Q: The target is a DUF3081 domain-containing protein.

Target sequence: MKSKTYDIINQLLLEYETGVRKNDDITIHEVIGLHEEKGVIFGALEVEYNDYCYLIHFEIGNRWVFPSKNDIKEIENTLFNIIDEEIKKHFKN

Starting antibody Fv: VH: QVQLVQSGAEVKKPGASVKVSCKASGYTFLLFFLHWVRQAPGQGLEWIGKIFTLNDSTHFNQKFEDRATLTVDRSTSTVYMELSSLRSEDTAVYYCAKDRKKILYYWGQGTTVTVSS VL: DIQMTQSPSSLSASVGDRVTITCRTSGNVYNNLAWYQQKPGKAPKLLIYNADDLADAVPSRFSGSGSGTDYTLTISSLQPEDFATYYCQHYLRASRTFGGGTKVEIK

Co-folded model of the target and the binder:
């Protein structure tokens, strides 16, 4: 069974992957995987940042018990902050 | 500055295979998507597929899925497109193109493949 | 797959003419649309991306417009070097589809 938060993240990632929705700095080329286990949502993405493409893995804890429409923006911001952090790990020497 | 340099012209018989190379000149990192597009004589452009050079992940136009193979030689920064079971209608110029934010921004010079008896 | 219908298939024009080429898509591509110029024996060259953004080093006489399913490439004052074939192309999702092309010929 998938949480409502999982469904929201899945839809957001689909919109970014297809190009329906865009981020100024990060291009999501492909969603490789998304699953939920014990209240944590795990994902793998092929992304482009600053002219280079990366494979990243992320984890996001589900703190939204019954997410509202207002929570969708918070979920989106949390998701992209985590994605940005994972991309930036590739810049370490 | 990325430049894409492709292998030379090929002449093949029906039923054979062809393997076209595309080298990313002046660039040592394989961190991009590379696409293949073909153009038959007097015809428009037809997308074949793409490969992510880091992990060999591919997507194909359904028309080519059974006959096209994309591979990467990371040591030479070269991508290969192989098309099997060639027919006369596969006669075309084959282009590689480097993706930038999903847009085919940089193009190779093209490789003419002629399939004839 | 999203079908791309480009019109006209060819046109004749004189230097200085305003040229308009249209691209209609079978479904919304959300401005994930590019325009390319191709001259005989050469690879395509990107002109416009994201429906209306001019690519680097492309003359300002080229412009793109449109949204949803209807997109337009305009050349405000045709120059001798602009006689070529023009293609629209969507990049919605993982696939890429080109329009049939518009050949712009000297009148």
């Amino acid at each position: 069974m998938k949480s409502k938060t999982y469904d929201i993240i899945n839809q957001l990632l689909l919109e970014y992957e297809t190009g329906v929705r865009k981020n100024d700095d990060i291009t999501i080329h492909e969603v490789i995987g998304l699953h939920e286990e014990k209240g944590v949502i795990f994902g793998a993405l092929e992304v482009e940042y600053n002219d280079y493409c990366y494979l990243i893995h992320f984890e996001i804890g589900n703190r939204w018990v019954f997410p509202s429409k207002n929570d969708i923006k918070e979920i989106e911001n949390t998701l992209f902050n985590i994605i940005d952090e994972e991309i930036k790990k590739h810049f370490k020497n | 500055q990325v430049q894409l340099v492709q292998s030379g012209a090929e002449v093949k018989k029906p039923g054979a295979s062809v393997k076209v190379s595309c080298k990313a000149s002046g660039y040592t990192f394989l961190l991009f998507f590379l696409h293949w597009v073909r153009q038959a004589p007097g015809q428009g452009l037809e997308w074949i597929g793409k490969i992510f050079t880091l992990n060999d992940s591919t997507h194909f136009n359904q028309k080519f899925e059974d006959r096209a193979t994309l591979t990467v030689d990371r040591s030479t920064s070269t991508v290969y497109m192989e098309l099997s079971s060639l027919r006369s209608e596969d006669t075309a110029v084959y282009y590689c193109a480097k993706d930038r934010k999903k847009i085919l921004y940089y193009w190779g010079q093209g490789t003419t493949v002629t399939v004839s008896s | 797959d999203i079908q791309m219908t480009q019109s006209p298939s060819s046109l004749s024009a004189s230097v200085g003419d305003r040229v308009t080429i249209t691209c209609r898509t079978s479904g919304n591509v959300y401005n994930n649309l590019a325009w390319y110029q191709q001259k005989p024996g050469k690879a395509p060259k990107l002109l416009i991306y994201n429906a209306d953004d001019l690519a680097d080093a492309v003359p300002s006489r080229f412009s793109g417009s449109g949204s949803g399913t209807d997109y337009t490439l305009t050349i405000s004052s045709l120059q001798p070097e602009d006689f070529a074939t023009y293609y629209c192309q969507h990049y919605l999702r993982a696939s890429r589809t080109f329009g049939g092309g518009t050949k712009v010929e000297i009148k």

A: All structures and binding effects here come from computation rather than measurement.

Q: Numbering each chain sequentially, take HC L31R/L54M/S57A/K101R. L31 meets target Y52 and C53, L54 and S57 make only glancing contact, and K101's backbone hydrogen-bonds to target E48. True or false: predicted binding weakens.

A: True, drastically. The mutant has no reliable placement, and no single replacement can be blamed. The starting design remains the reference.

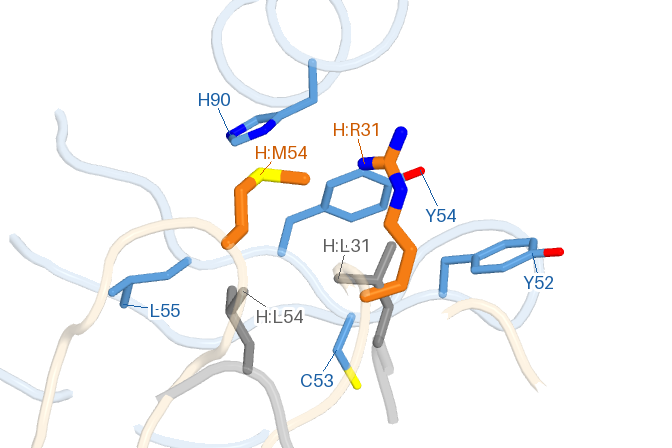
HC L31R/L54M near target Y52, C53 and L55, with old side chains gray, new ones orange and target residues blue. Each close-up shows one of several predicted models, with close polar atoms joined by dashes; the text follows the consensus of the predictions, so the two can differ.

Q: HC N55 hydrogen-bonds to target E46. If the reference acquires N55I, which way does predicted binding move?

A: Sharply downward. Isoleucine rests against target L55 but cannot supply that hydrogen bond. Distant contacts with target Y16, T18 and G19 also go, suggesting a wider disturbance in this setting.

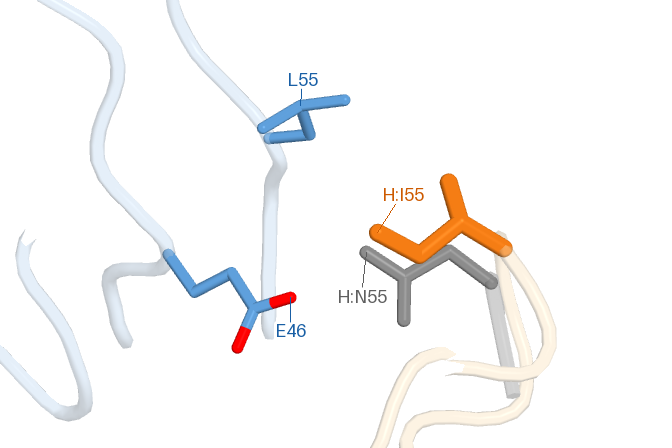
HC N55I beside target E46 and L55.

Q: HC Y27 grazes target Y52. Y27I: keep or toss?

A: Either, as predicted binding is about the same, so the reference stays. Isoleucine also just grazes it, and the ring seems dispensable.

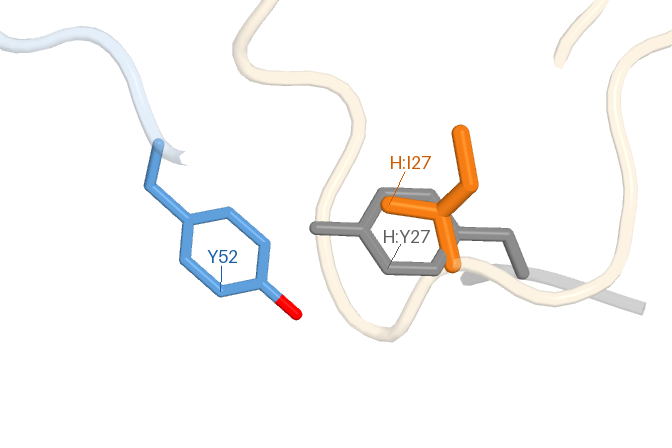
HC Y27I beside target Y52.

Q: LC R93 lies against target T18, their backbones hydrogen-bonded. Would R93S be a step backward?

A: No, more like standing still in the predictions, and it is not adopted. Serine keeps both interactions, so arginine's length and charge appear unnecessary.

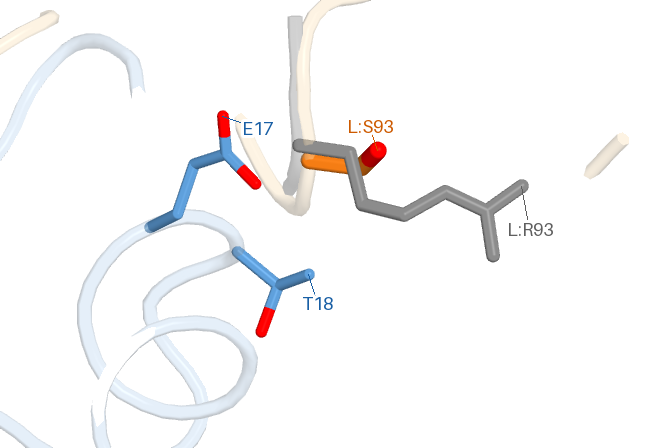
LC R93S near target E17 and T18.

Q: True or false: LC R93D, at that same T18 contact, makes a weaker predicted binder.

A: True, much weaker, with no dependable pose. Since serine is tolerated, the likely trouble is added negative charge near target E17.

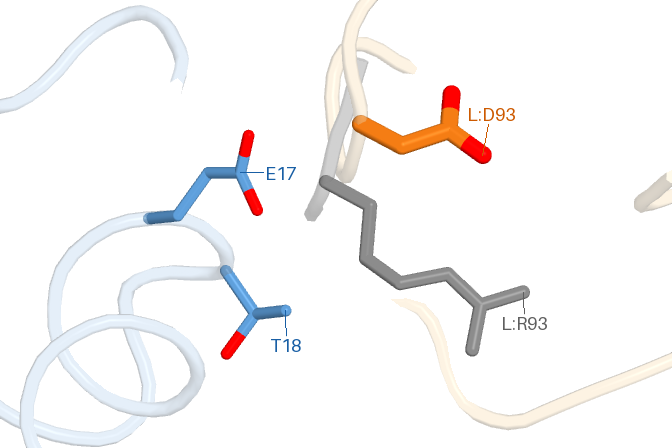
LC R93D near target E17 and T18.

Q: HC F33 touches target H29, E46 and C53, and HC H59 hydrogen-bonds to target E30. LC N32 bonds to target G19 and K22, while LC L92 skims that stretch. Where would HC F33Y/H59Y with LC N32S/L92K move binding?

A: Probably nowhere, so the reference stands. Both tyrosines hydrogen-bond to target E46 and LC K92 meets target T18, but LC S32 loses the asparagine's bonds. Gains and losses may cancel.

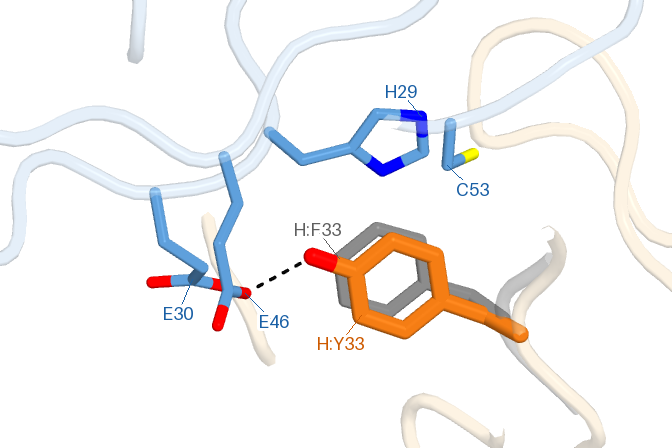
HC F33Y among target H29, E30, E46 and C53.

Q: HC K101 bonds through its backbone to target E48. K101Q: keep or toss?

A: Toss; predicted binding falls steeply and the pose becomes uncertain. Glutamine could make the same backbone bond, so lysine's charge may matter beside this acidic residue. The earlier arginine mutant cannot test that, having other replacements too.

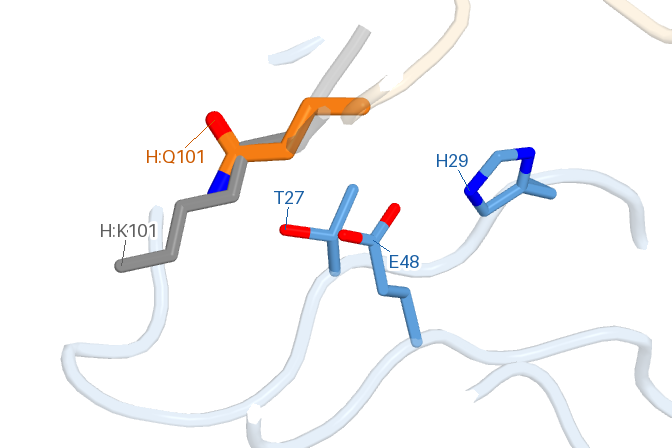
HC K101Q near target T27, H29 and E48.

Q: LC L92 lightly brushes target T18, G19 and V20. Would L92H be a step backward?

A: Yes, a large predicted one, leaving no trustworthy pose. Such faint contacts don't explain it, particularly as lysine here was tolerated in combination.

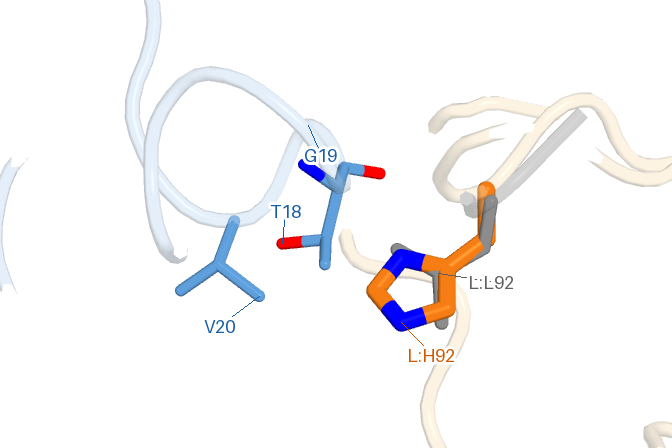
LC L92H overlaid on the reference pose, near target T18, G19 and V20.

Q: HC F32 only just reaches target C53. True or false: F32Y weakens predicted binding.

A: True, severely, and no convincing complex emerges. The extra hydroxyl may fit poorly, but the contacts leave the cause open.

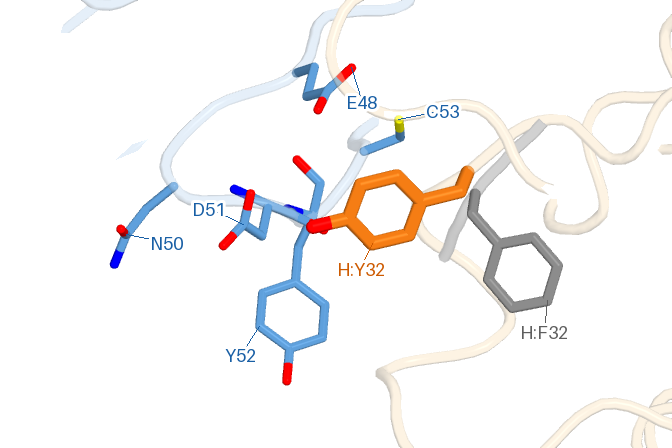
HC F32Y overlaid on the reference pose, near target E48, D51 and C53.

Q: HC L54 grazes target L55. If the reference acquires L54P, which way does binding go?

A: Upward, most likely, and this becomes the reference. Proline itself only skims target C53, but HC F52 gains contact with target L55 and HC T28 bonds to target Y52, while some other hydrogen bonds lapse. Proline restricts the backbone and may shape CDR-H2 to suit the target's strand.

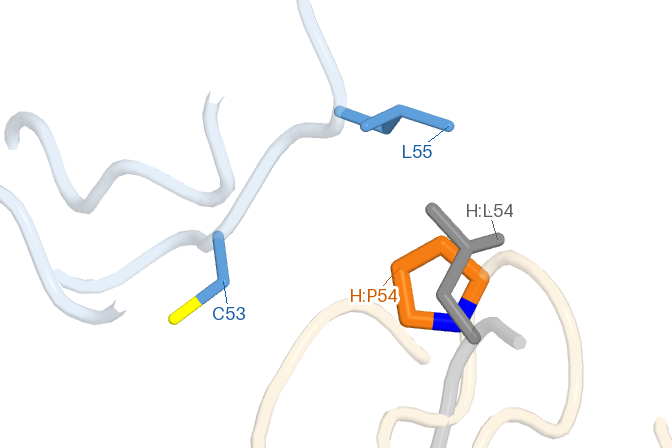
HC L54P near target C53 and L55.

Q: HC F33 sits against target H29, E46 and C53. F33L: keep or toss?

A: Keep; predicted binding improves, giving a new reference. Leucine retains only target H29, while HC P54 settles against target C53 and HC N55 against target L55. A smaller side chain plausibly lets the neighboring loop approach.

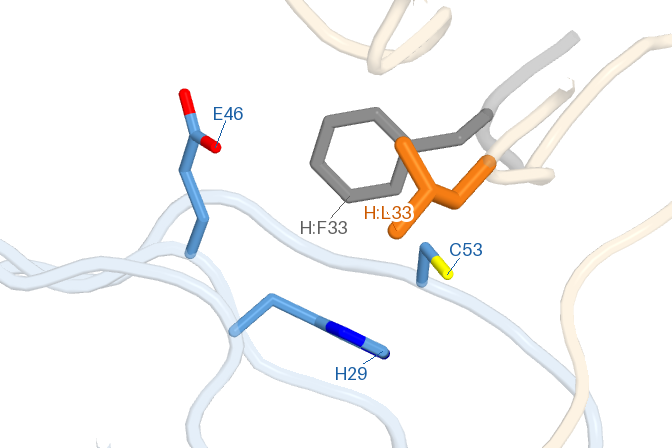
HC F33L among target H29, E46 and C53.

Q: In this reference, HC F52 contacts target E46, C53 and Y54, HC N55 and S57 bond to target E46, and HC D99 sits near the like-charged target E48. Would HC F52M/N55D/S57F/D99N be a step backward?

A: Yes, predicted binding worsens greatly. The pose shifts: HC M52, D55 and F57 all reach target L55, but both hydrogen bonds to target E46 vanish, as does HC L31's backbone bond to target C53. Those losses may outweigh any relief of repulsion at position 99.

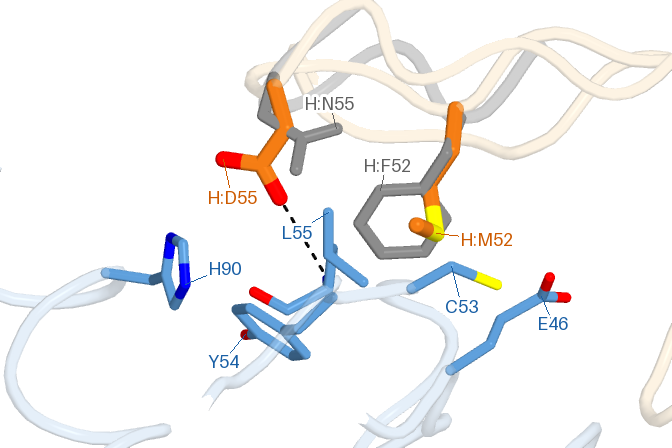
HC F52M/N55D near target E46, C53, Y54 and L55, with the old binder overlaid on the new pose.

Q: Consider HC L31F/F52I with LC Y30E/Y91A. HC L31 touches target Y52 and bonds to C53, and HC F52 covers target E46, C53 and Y54. LC Y30 meets target V20, and LC Y91 brushes target T18. True or false: predicted binding weakens.

A: True, by a lot. HC F31 loses the backbone bond, HC I52 no longer reaches target Y54, and LC E30 puts a charge against hydrophobic target V20. Any of these could contribute.

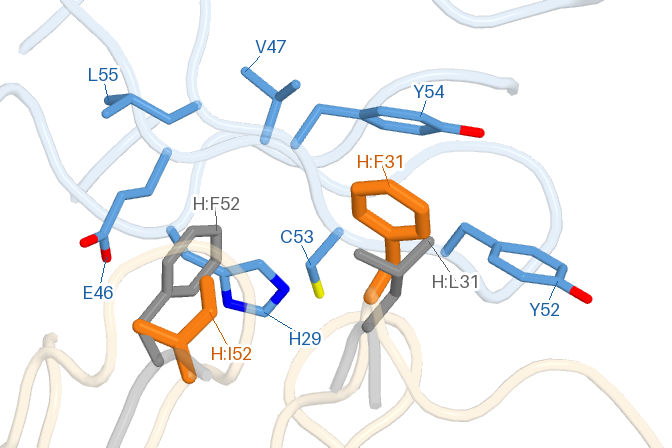
HC L31F/F52I near target E46, Y52, C53 and Y54.

Q: HC L31 still holds target Y52 and C53, HC L33 touches target H29, and HC N55 bonds to target E46 beside L55. LC A94 has no stable contact. Which way would HC L31N/L33V/N55I with LC A94S move binding?

A: Upward, most likely, and this mutant becomes the reference. HC N31 and V33 preserve their contacts, HC I55 lies against target E46 and L55, and LC S94 stays uninvolved. HC K98 gains a salt bridge to target D51. No replacement earns the credit alone, but N55I was harmful earlier, so its effect probably depends on its neighbors.

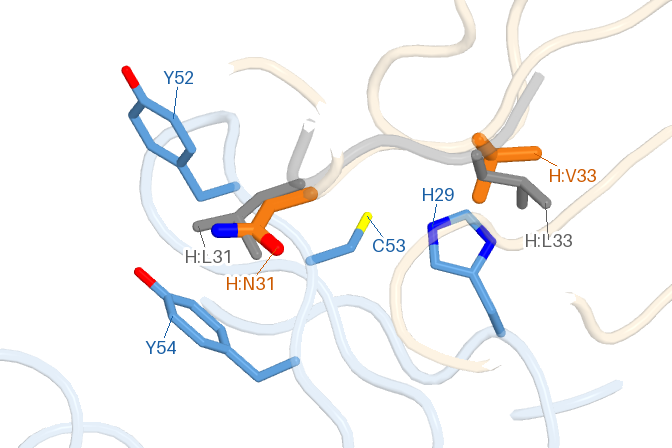
HC L31N/L33V near target H29, Y52 and C53.

Q: HC V33 rests against target H29. V33P: keep or toss?

A: Toss; predicted binding worsens. Proline contacts target C53 instead, and the salt bridge to target D51 disappears. Smallness alone seems insufficient, perhaps because proline distorts the backbone here.

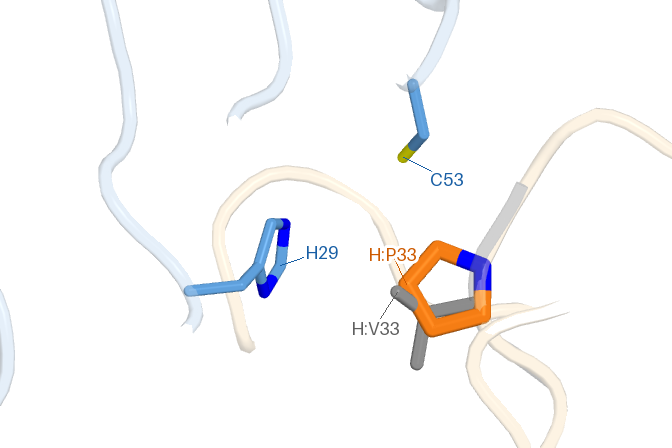
HC V33P near target H29 and C53.

Q: Would HC V33F, replacing that same H29 contact, be a step backward?

A: Yes, a big one in the predictions. The ring again spans target H29, E46 and C53, but HC P54 loses target C53 and HC I55 loses target E46. Its bulk probably pushes CDR-H2 away, consistent with the earlier gain from leucine.

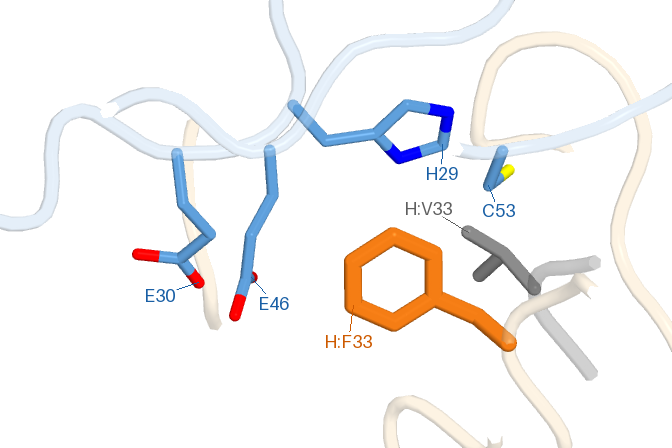
HC V33F among target H29, E30, E46 and C53.

Q: Which design is best overall?

A: The one carrying HC L31N/F33V/L54P/N55I and LC A94S. It is predicted to bind far better than the start, with a confidently modelled interface.

Its sequence: VH: QVQLVQSGAEVKKPGASVKVSCKASGYTFLNFVLHWVRQAPGQGLEWIGKIFTPIDSTHFNQKFEDRATLTVDRSTSTVYMELSSLRSEDTAVYYCAKDRKKILYYWGQGTTVTVSS VL: DIQMTQSPSSLSASVGDRVTITCRTSGNVYNNLAWYQQKPGKAPKLLIYNADDLADAVPSRFSGSGSGTDYTLTISSLQPEDFATYYCQHYLRSSRTFGGGTKVEIK

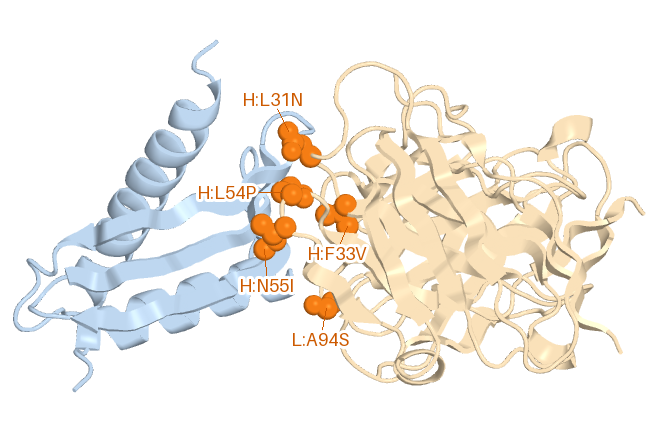
The final complex, with the target pale blue, the binder pale orange and side chains that differ from the start as orange spheres.

Q: What does this target want from a binder?

A: The predictions favor a close fit against its strands. That means a modest aliphatic side chain at HC 33 against target H29, proline at HC 54 against target C53, and a backbone bond from HC 31 to target C53. HC F52's ring covers target E46, C53 and Y54, while HC S57 hydrogen-bonds to target E46. Isoleucine at HC 55 is favored only alongside the other changes.

In CDR-H3, the favored design has lysines: HC K98 pairs with target D51, HC K101 sits by target E48, and HC K102 bonds to the backbone of target Y16, E17 and I28. LC Y30, N32 and R93 hold target T18 to K22, although serine also serves at LC 93.

The predictions disfavor phenylalanine or proline at HC 33, glutamine at HC 101 and aspartate at LC 93. They also penalize HC F32Y and LC L92H, so a position with little target contact is not necessarily free to change.